The target was a DUF4123 domain-containing protein from Dyella, possibly a single domain of it, and the starting design was a helical minibinder of 80 residues.

Target sequence: MLRRPQLDALRLAVFDRQRTVYAVLDGNKVEKLSERLYASDAEYACLFSGKLVPVLEASAPYIVRLSPHGRFAASVLREGWRRRWGILLHTQENLPLHELREHLRRFLRLVTPDGQAKCFRYFDPCAFKREVPSLTESERRAFFEPIRGALVQGPTPSTALYFDRHGPHGRLLELTALDTACPASTGLSGSLAKRAASN

Starting design: SEILKEYDRKIDEAVAKAAVRFREEIDDYVNNLLKFALEVLAGREEELADKEFMKRLARKVLDTFIVEFPDAWEKEGKNN

Computed backbone of the complex, before any changes:
């Protein structure tokens, strides 16, 4: 788990500027994900349609709208960040879940230049970080049209990477205690507040 | 003849039941892909009892459906 000051920094990074926030969660990484979502008040949908048999339902990826004060959102940040449950998306303001679902489904299947199809497992943070740099500029700009940015666990749990349409690589953000836990220090720069410095 | 009429009744009933099942299986691509994979894996009881093996199998089934059955994948998106 992140310590409280790092968790607070993560919460600020995720919910900054009151952006619309979704999580894309890997059922293989979250124990009983579909059951937890059903029991929650969160708006969610599976990326697969129909009634999946239990073993497929348990492994499927889900999208979930996160509210800043929601209990499920708190679980995603408290438990899910270190355990790499998935990725976090900042979307267009008030983008409906149904529209995000349609968009994300289109990107699960990519065709390479030689005509071979592959799965883009964007809900897996490790796969996301590996594969986003290999998207064409056209694919990246299309993926990040309704998705303003993606926040993914960085090289360590105390860091994050922020991806957007402007380049193939994430920008490193440090989840520092001084930016969120203690306002007493005015001499230290907020690493989180500078996450977009390389724009 | 009475024998041939009884054949026709039995055949009609069997084909009607098969058609219902066939339609259900056609509309259930990803669940059937898992079912067929498990039939291939019959006899591998230790592996099928392992949670990590089953997670990887499920992931592969979901990925394979997306990659190999694009028309079905797109149809699912449009029908929901």
């Amino acid at each position: 788990m992140l310590r409280r000051p790092q968790l607070d920094a993560l919460r600020l990074a995720v919910f900054d500027r009151q952006r619309t926030v979704y999580a894309v969660l890997d059922g293989n990484k979250v124990e009983k994900l579909s059951e937890r979502l059903y029991a929650s008040d969160a708006e969610y949908a599976c990326l697969f349609s129909g009634k999946l048999v239990p073993v497929l339902e348990a492994s499927a990826p889900y999208i979930v709208r996160l509210s800043p004060h929601g209990r499920f959102a708190a679980s995603v940040l408290r438990e899910g960040w270190r355990r790499r449950w998935g990725i976090l998306l900042h979307t267009q303001e008030n983008l409906p879940l149904h529209e995000l679902r349609e968009h994300l489904r289109r990107f699960l299947r990519l065709v390479t230049p030689d005509g071979q199809a592959k799965c883009f497992r964007y809900f897996d943070p490790c796969a996301f970080k590996r594969e986003v740099p290999s998207l064409t500029e056209s694919e990246r700009r299309a993926f990040f049209e309704p998705i303003r940015g993606a926040l993914v666990q960085g090289p360590t749990p105390s860091t994050a990477l922020y991806f957007d349409r402007h380049g193939p690589h994430g920008r490193l953000l440090e989840l520092t205690a001084l930016d969120t836990a203690c306002p007493a220090s005015t001499g230290l720069s907020g690493s989180l507040a500078k996450r977009a410095a390389s724009n | 003849s009475e024998i041939l009429k009884e054949y026709d009744r039995k055949i009609d009933e069997a084909v009607a039941k098969a058609a219902v099942r066939f339609r259900e299986e056609i509309d259930d691509y990803v669940n059937n892909l898992l079912k067929f994979a498990l039939e291939v894996l019959a006899g591998r009881e230790e592996e099928l009892a392992d949670k990590e093996f089953m997670k990887r199998l499920a992931r592969k089934v979901l990925d394979t459906f997306i990659v190999e059955f694009p028309d079905a994948w797109e149809k699912e998106g449009k029908n929901n």

The binder's second helix lay against target Lys51 through Leu56. Its fourth helix ran past target Asn28, Phe48 and Ser59 toward the strands bearing Arg109 and Cys119, with binder Arg59 and Asp63 beside target Arg121. The fifth helix and tail reached target Arg105 and Ser49. All structures and effects on binding described here were computed, and none has been tested by experiment.

## Trial 1

V20K with R59E was predicted to be harmless, and the starting design remained the running best. Binder position 20 had no lasting target contact either way. Binder Arg59 had paired with target Asp26, hydrogen-bonded to the Ser59 backbone and leaned on Phe123, but sat near the like charge of Arg121. Glutamate gave up those contacts for a salt bridge with Arg121, perhaps an even exchange.

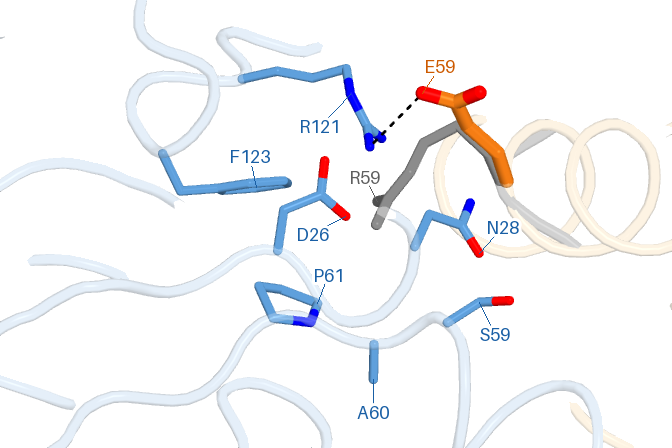
R59E near target Asp26, Arg121 and Phe123, with the old side chain gray, the new one orange and target residues blue. In every panel, a dashed line is a polar contact in that particular model; the text follows the consensus of the predictions, so the two can differ.

## Trial 2

L34V and R59Q made no appreciable predicted difference and were set aside. Binder Val34, though shorter than leucine, still touched target Val55 and Leu56. Binder Gln59 replaced arginine's contacts with hydrogen bonds to target Asn28 and Arg121, suggesting that a neutral polar group could also serve here.

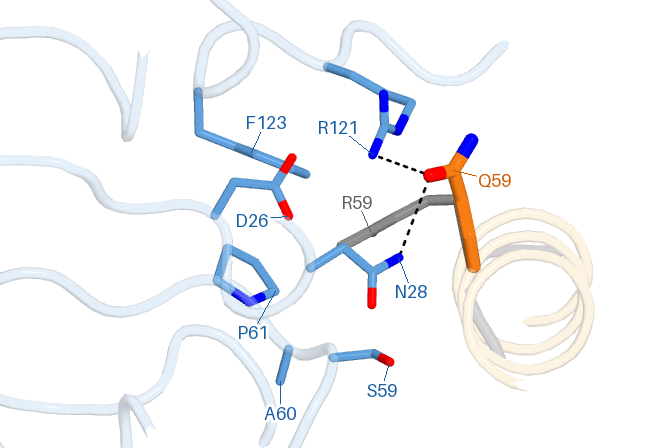
R59Q beside target Asp26, Asn28 and Arg121.

## Trial 3

Pairing L34V with M54N was predicted to be harmless, leaving the running best unchanged. Binder Val34 kept its hydrophobic partners, while Asn54 only grazed target Val55, where methionine had rested. That methionine contact appeared dispensable.

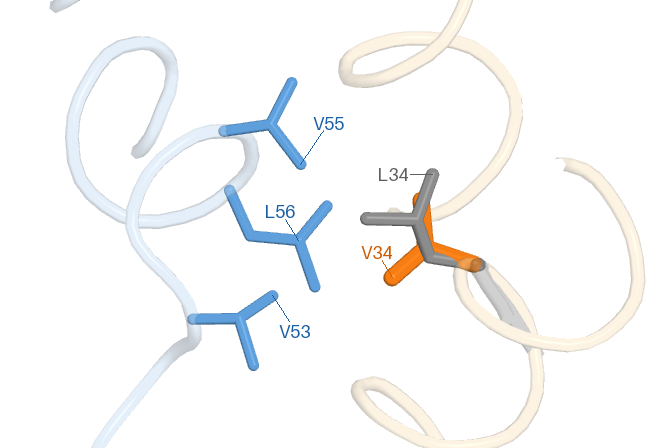
L34V opposite target Val53, Val55 and Leu56.

## Trial 4

R59E with V61F was predicted to be very harmful and was dropped. Binder Phe61 nearly lost the contact valine had made with target Leu56. Binder Glu59 now lay near the like charge of target Asp124, without a bridge to Arg121. Since R59E had been tolerated earlier, the bulky ring was the likelier cause, possibly by shifting the helix.

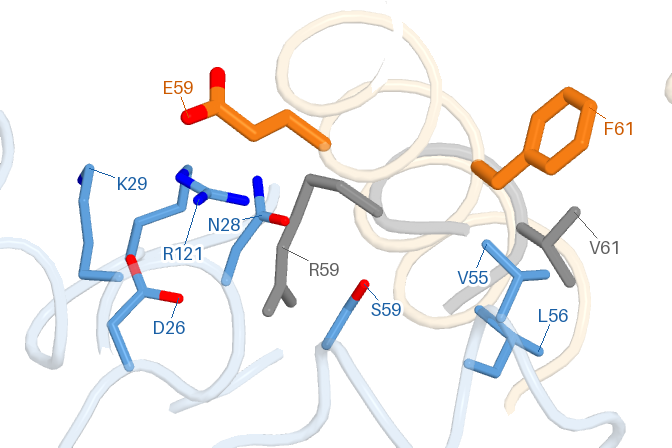
R59E and V61F near target Asp26, Leu56 and Arg121.

## Trial 5

L34Y together with E76M was predicted to be helpful, and this became the running best. Binder Tyr34 retained leucine's contacts with target Val55 and Leu56 and also reached Val53. On the fifth helix, binder Met76 gave up glutamate's hydrogen bond to the target Ser49 backbone but settled against Phe48. Both edits covered more nonpolar surface, a plausible source of a gain that could not be assigned to either alone.

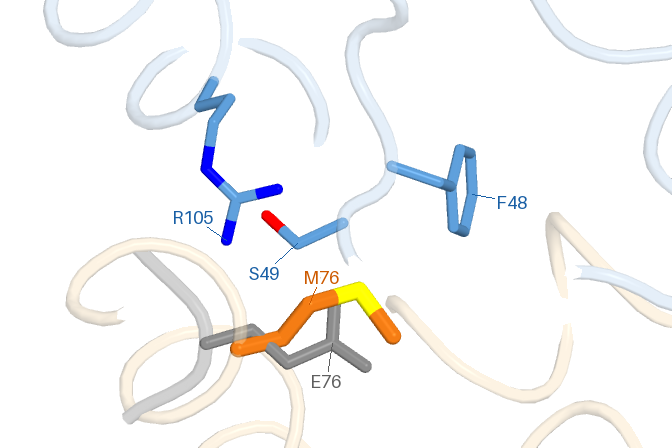
E76M beside target Phe48 and Ser49.

## Trial 6

Y29D and A58G were predicted to be very helpful and were carried forward in the new running best. Binder position 29, in a loop, had no persistent target contact before or after. Binder Ala58 had rested on target Val55, whereas glycine only brushed Val55, Leu56 and Ser59. Elsewhere, binder Asn80 hydrogen-bonded to target Ser49, and binder Phe65 eased away from target Phe48. Removing a methyl group may have let the helix sit better, but the contacts did not explain so large a gain.

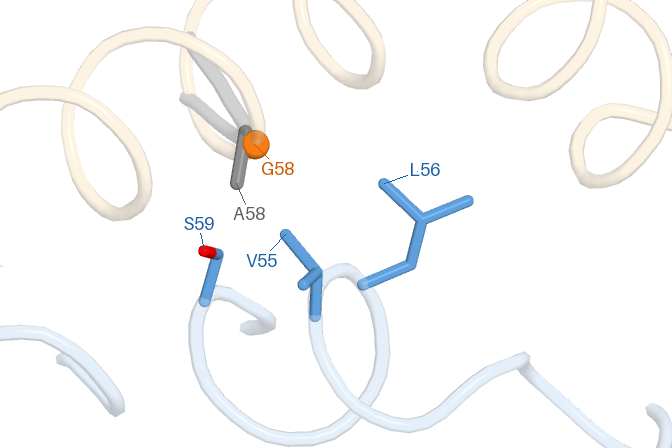
A58G facing target Val55, Leu56 and Ser59.

## Trial 7

The combination of N31Q and V67Y was predicted to be very harmful and was discarded. The variant had no reliable placement on the target, so its contacts were unknown. Binder Asn31 had hydrogen-bonded to the backbone of target Lys51 and Val53, and binder Val67 had fitted against target Ala117, Lys118 and Cys119. A longer amide might have missed those bonds, or tyrosine might have crowded the strand.

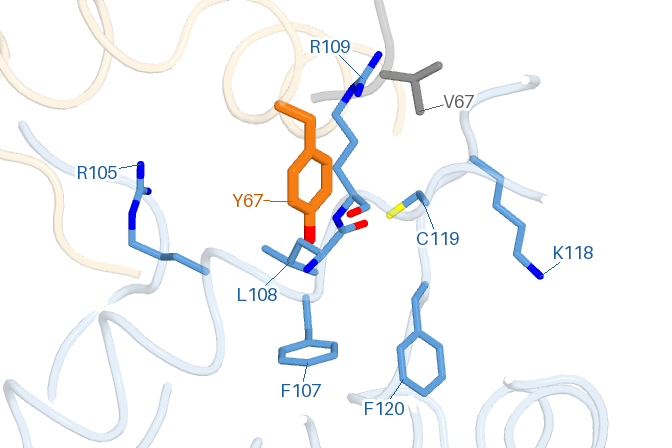
V67Y, overlaid on the earlier design's pose, near target Arg109, Lys118 and Cys119.

## Trial 8

For R59S with L62V, the prediction was strongly harmful, so the running best stood. Binder Ser59 traded arginine's contacts for hydrogen bonds to target Asn28 and Arg121, much as glutamine had. Binder Leu62 had spanned target Phe48, Leu56, Ser59 and Ala60, but valine reached only Phe48. Binder Ile66 and Met76 also came off Phe48, suggesting that the shorter side chain had loosened the hydrophobic center.

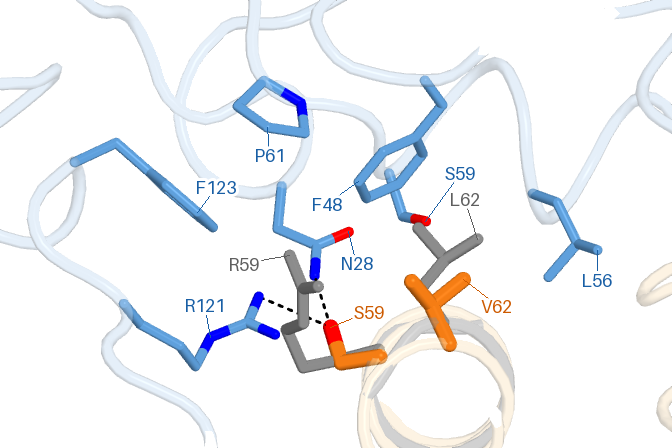
R59S and L62V among target Asn28, Phe48, Leu56 and Arg121.

## Trial 9

K55N and R59W were predicted to be harmless but were not kept. Binder Asn55 preserved the hydrogen bond from its own backbone to target Asn28, losing lysine's bond to that residue's backbone. Binder Trp59 lay across target Cys119, Arg121 and Phe123, while binder Asp63 lost its salt bridge with Arg121. The ring's broad contact may have offset the polar losses.

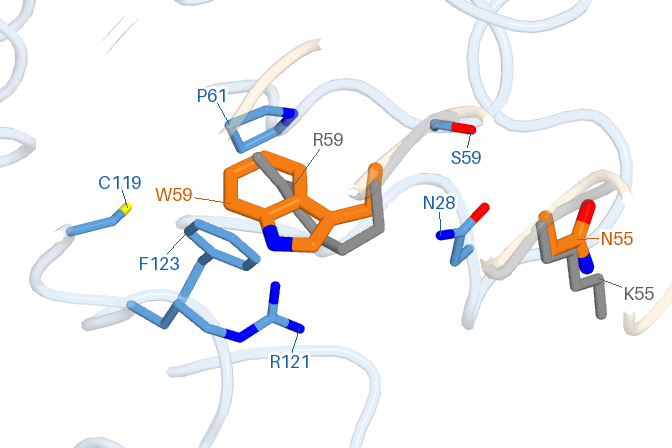
R59W and K55N near target Asn28, Cys119, Arg121 and Phe123.

## Trial 10

K55Y plus F65L was predicted to be harmful and was left behind. Binder Tyr55 held target Asn28 much as asparagine had, and binder Leu65, like phenylalanine, scarcely met target Phe48. Binder Asn80 lost its hydrogen bond to target Ser49. These small shifts offered no clear explanation.

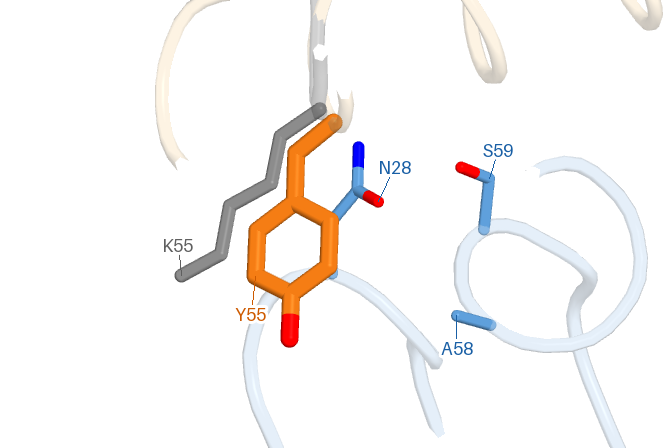
K55Y beside target Asn28 and Ser59.

## Trial 11

F65L with P70F was rejected, its predicted effect being very harmful. Binder Leu65 lost the faint contact with target Phe48, while Phe70 rested on target Arg109 as proline had. Despite a new salt bridge between binder Glu74 and target Arg105, binder Ile66 lost its backbone hydrogen bond to target Arg109, and binder Val30 left target Leu56. F65L had now appeared in both this setback and the last, so Phe65 may have supported the binder's own fold.

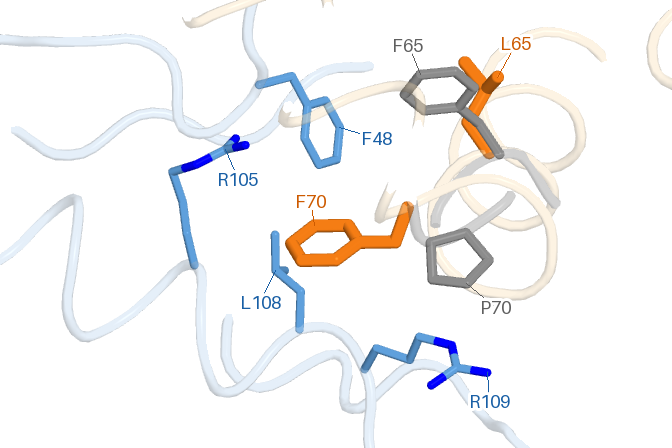
P70F and F65L near target Phe48, Arg105 and Arg109.

## Trial 12

R59K and N80D were predicted to be harmless, and the running best stayed in place. Binder Lys59 remained against the like-charged target Arg121 but lost arginine's contacts with Ser59 and Phe123. At the binder's tip, Asp80 kept the hydrogen bond to target Ser49 and turned the one with Arg101 into a salt bridge, without evident net benefit.

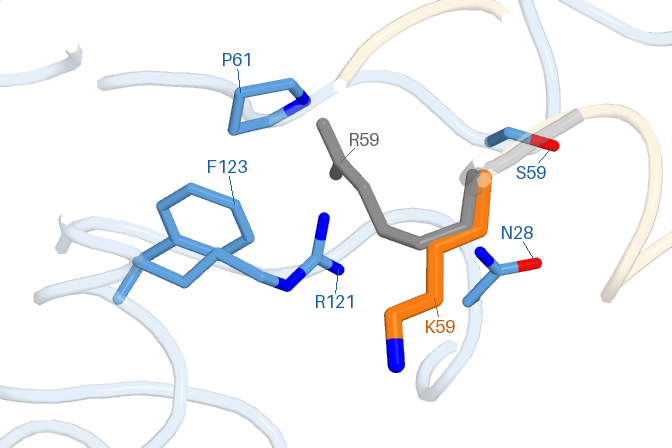
R59K near target Ser59, Arg121 and Phe123.

## Trial 13

L62V combined with D63P was predicted to be severely harmful and was not adopted. Binder Val62 touched target Phe48 and Leu56 but fell short of Ser59 and Ala60. Binder Pro63 stayed on target Cys119 without aspartate's salt bridge to Arg121. Proline also lacks the backbone NH that a helix needs, so either edit could have unsettled this stretch.

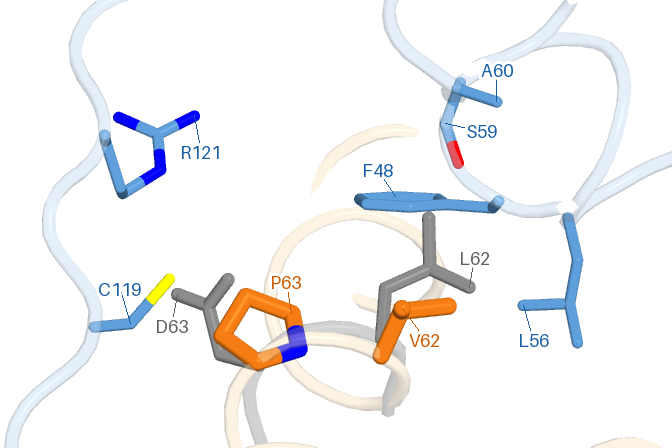
L62V and D63P opposite target Phe48, Leu56, Cys119 and Arg121.

## Trial 14

K55S with P70D came out as harmless in the prediction and did not replace the running best. Binder Ser55 still hydrogen-bonded to target Asn28, although lysine's nonpolar contact was gone. Binder Asp70 stayed against target Arg109, like proline, and added a salt bridge. That bridge may have been too exposed to water to contribute much.

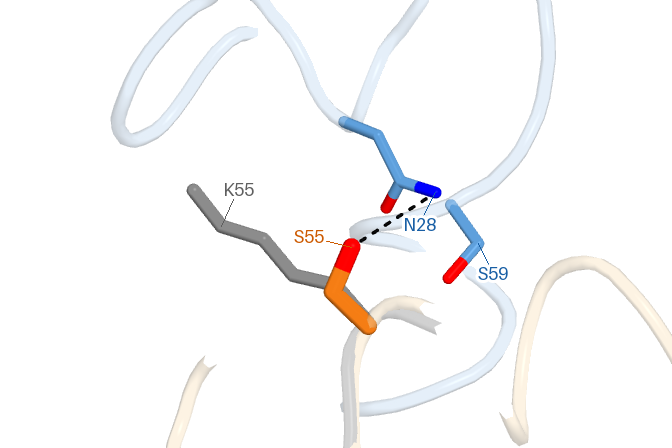
K55S next to target Asn28 and Ser59.

## Trial 15

L62V and V67Q were predicted to be very harmful and were abandoned. Binder Gln67 kept valine's backbone hydrogen bond to target Arg109 and its contacts with Ala117, Lys118 and Cys119. Binder Val62 again reached only target Phe48, and binder Lys55 and Arg59 lost hydrogen bonds to target Asn28 and Ser59, respectively. L62V was never tried alone, but its recurrence in large losses made it the leading suspect.

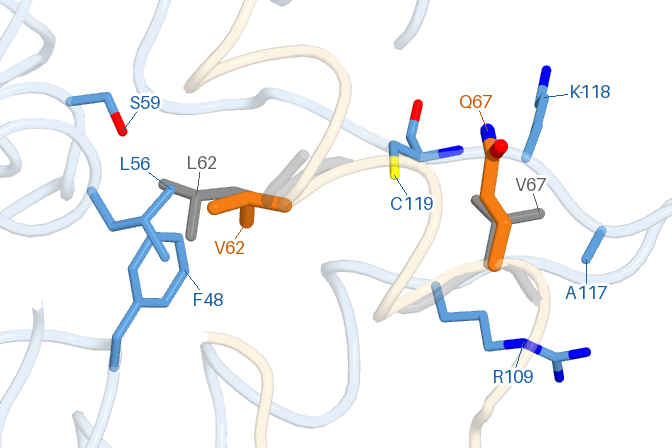
V67Q and L62V among target Phe48, Leu56, Arg109 and Cys119.

## Trial 16

R59M with D63N was predicted to be harmless and left the running best as it was. Binder Met59 kept only the contact with target Arg121. Binder Asn63 left target Cys119 and exchanged aspartate's salt bridge for a hydrogen bond to Arg121. Removing a nearby positive charge may have compensated for the lost bridge.

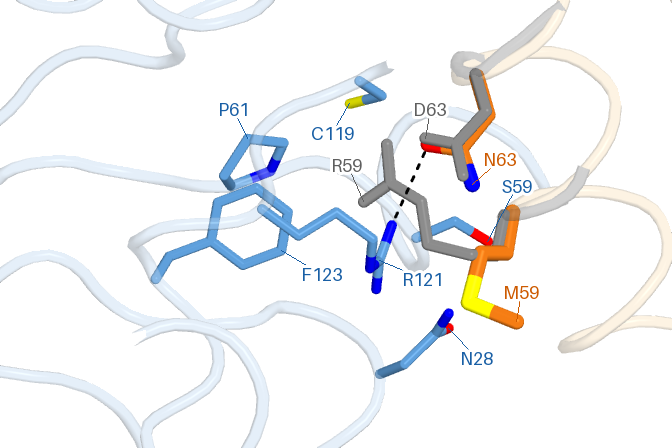
R59M and D63N near target Cys119, Arg121 and Phe123.

## What the target favored

The overall best came from trial 6 and carried Y29D, L34Y, A58G and E76M. It had a confidently modeled interface and was predicted to be a large improvement on the start.

Final design: SEILKEYDRKIDEAVAKAAVRFREEIDDDVNNLYKFALEVLAGREEELADKEFMKRLGRKVLDTFIVEFPDAWEKMGKNN

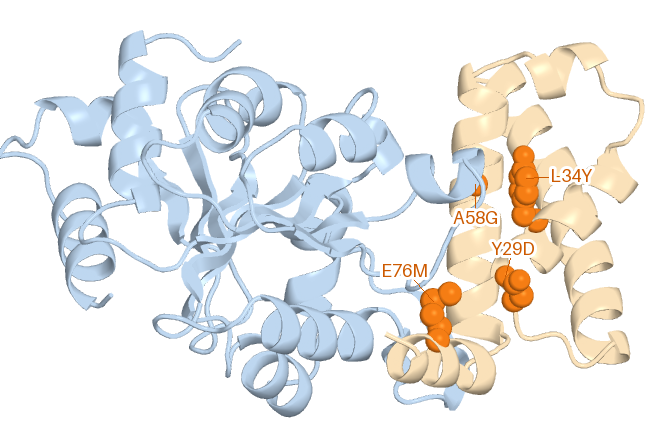
The final complex, with the target pale blue, the binder pale orange and side chains that differ from the start shown as orange spheres.

The predictions favored nonpolar coverage of target Phe48 and the Val53 to Leu56 patch. Binder Leu62 bridged these areas, with Ile66, Trp73 and Met76 on the Phe48 side and Val30, Tyr34 and Val61 on the other. Binder Asn31 supplied a short amide for the target backbone, while the binder's backbone at Ile66 and Val67 held target Arg109. Glycine at binder position 58 and aspartate at 29 were favored as a pair, for uncertain reasons.

Binder position 59 accepted varied side chains, position 55 accepted small polar ones, and new salt bridges at 59, 70 or 80 came with no net predicted gain. The predictions argued most consistently against shortening binder Leu62 to valine. With each edit seen only in combination, they also cautioned against leucine at binder position 65, proline at 63, glutamine at 31 or 67, and aromatic rings at 55, 61, 67 or 70.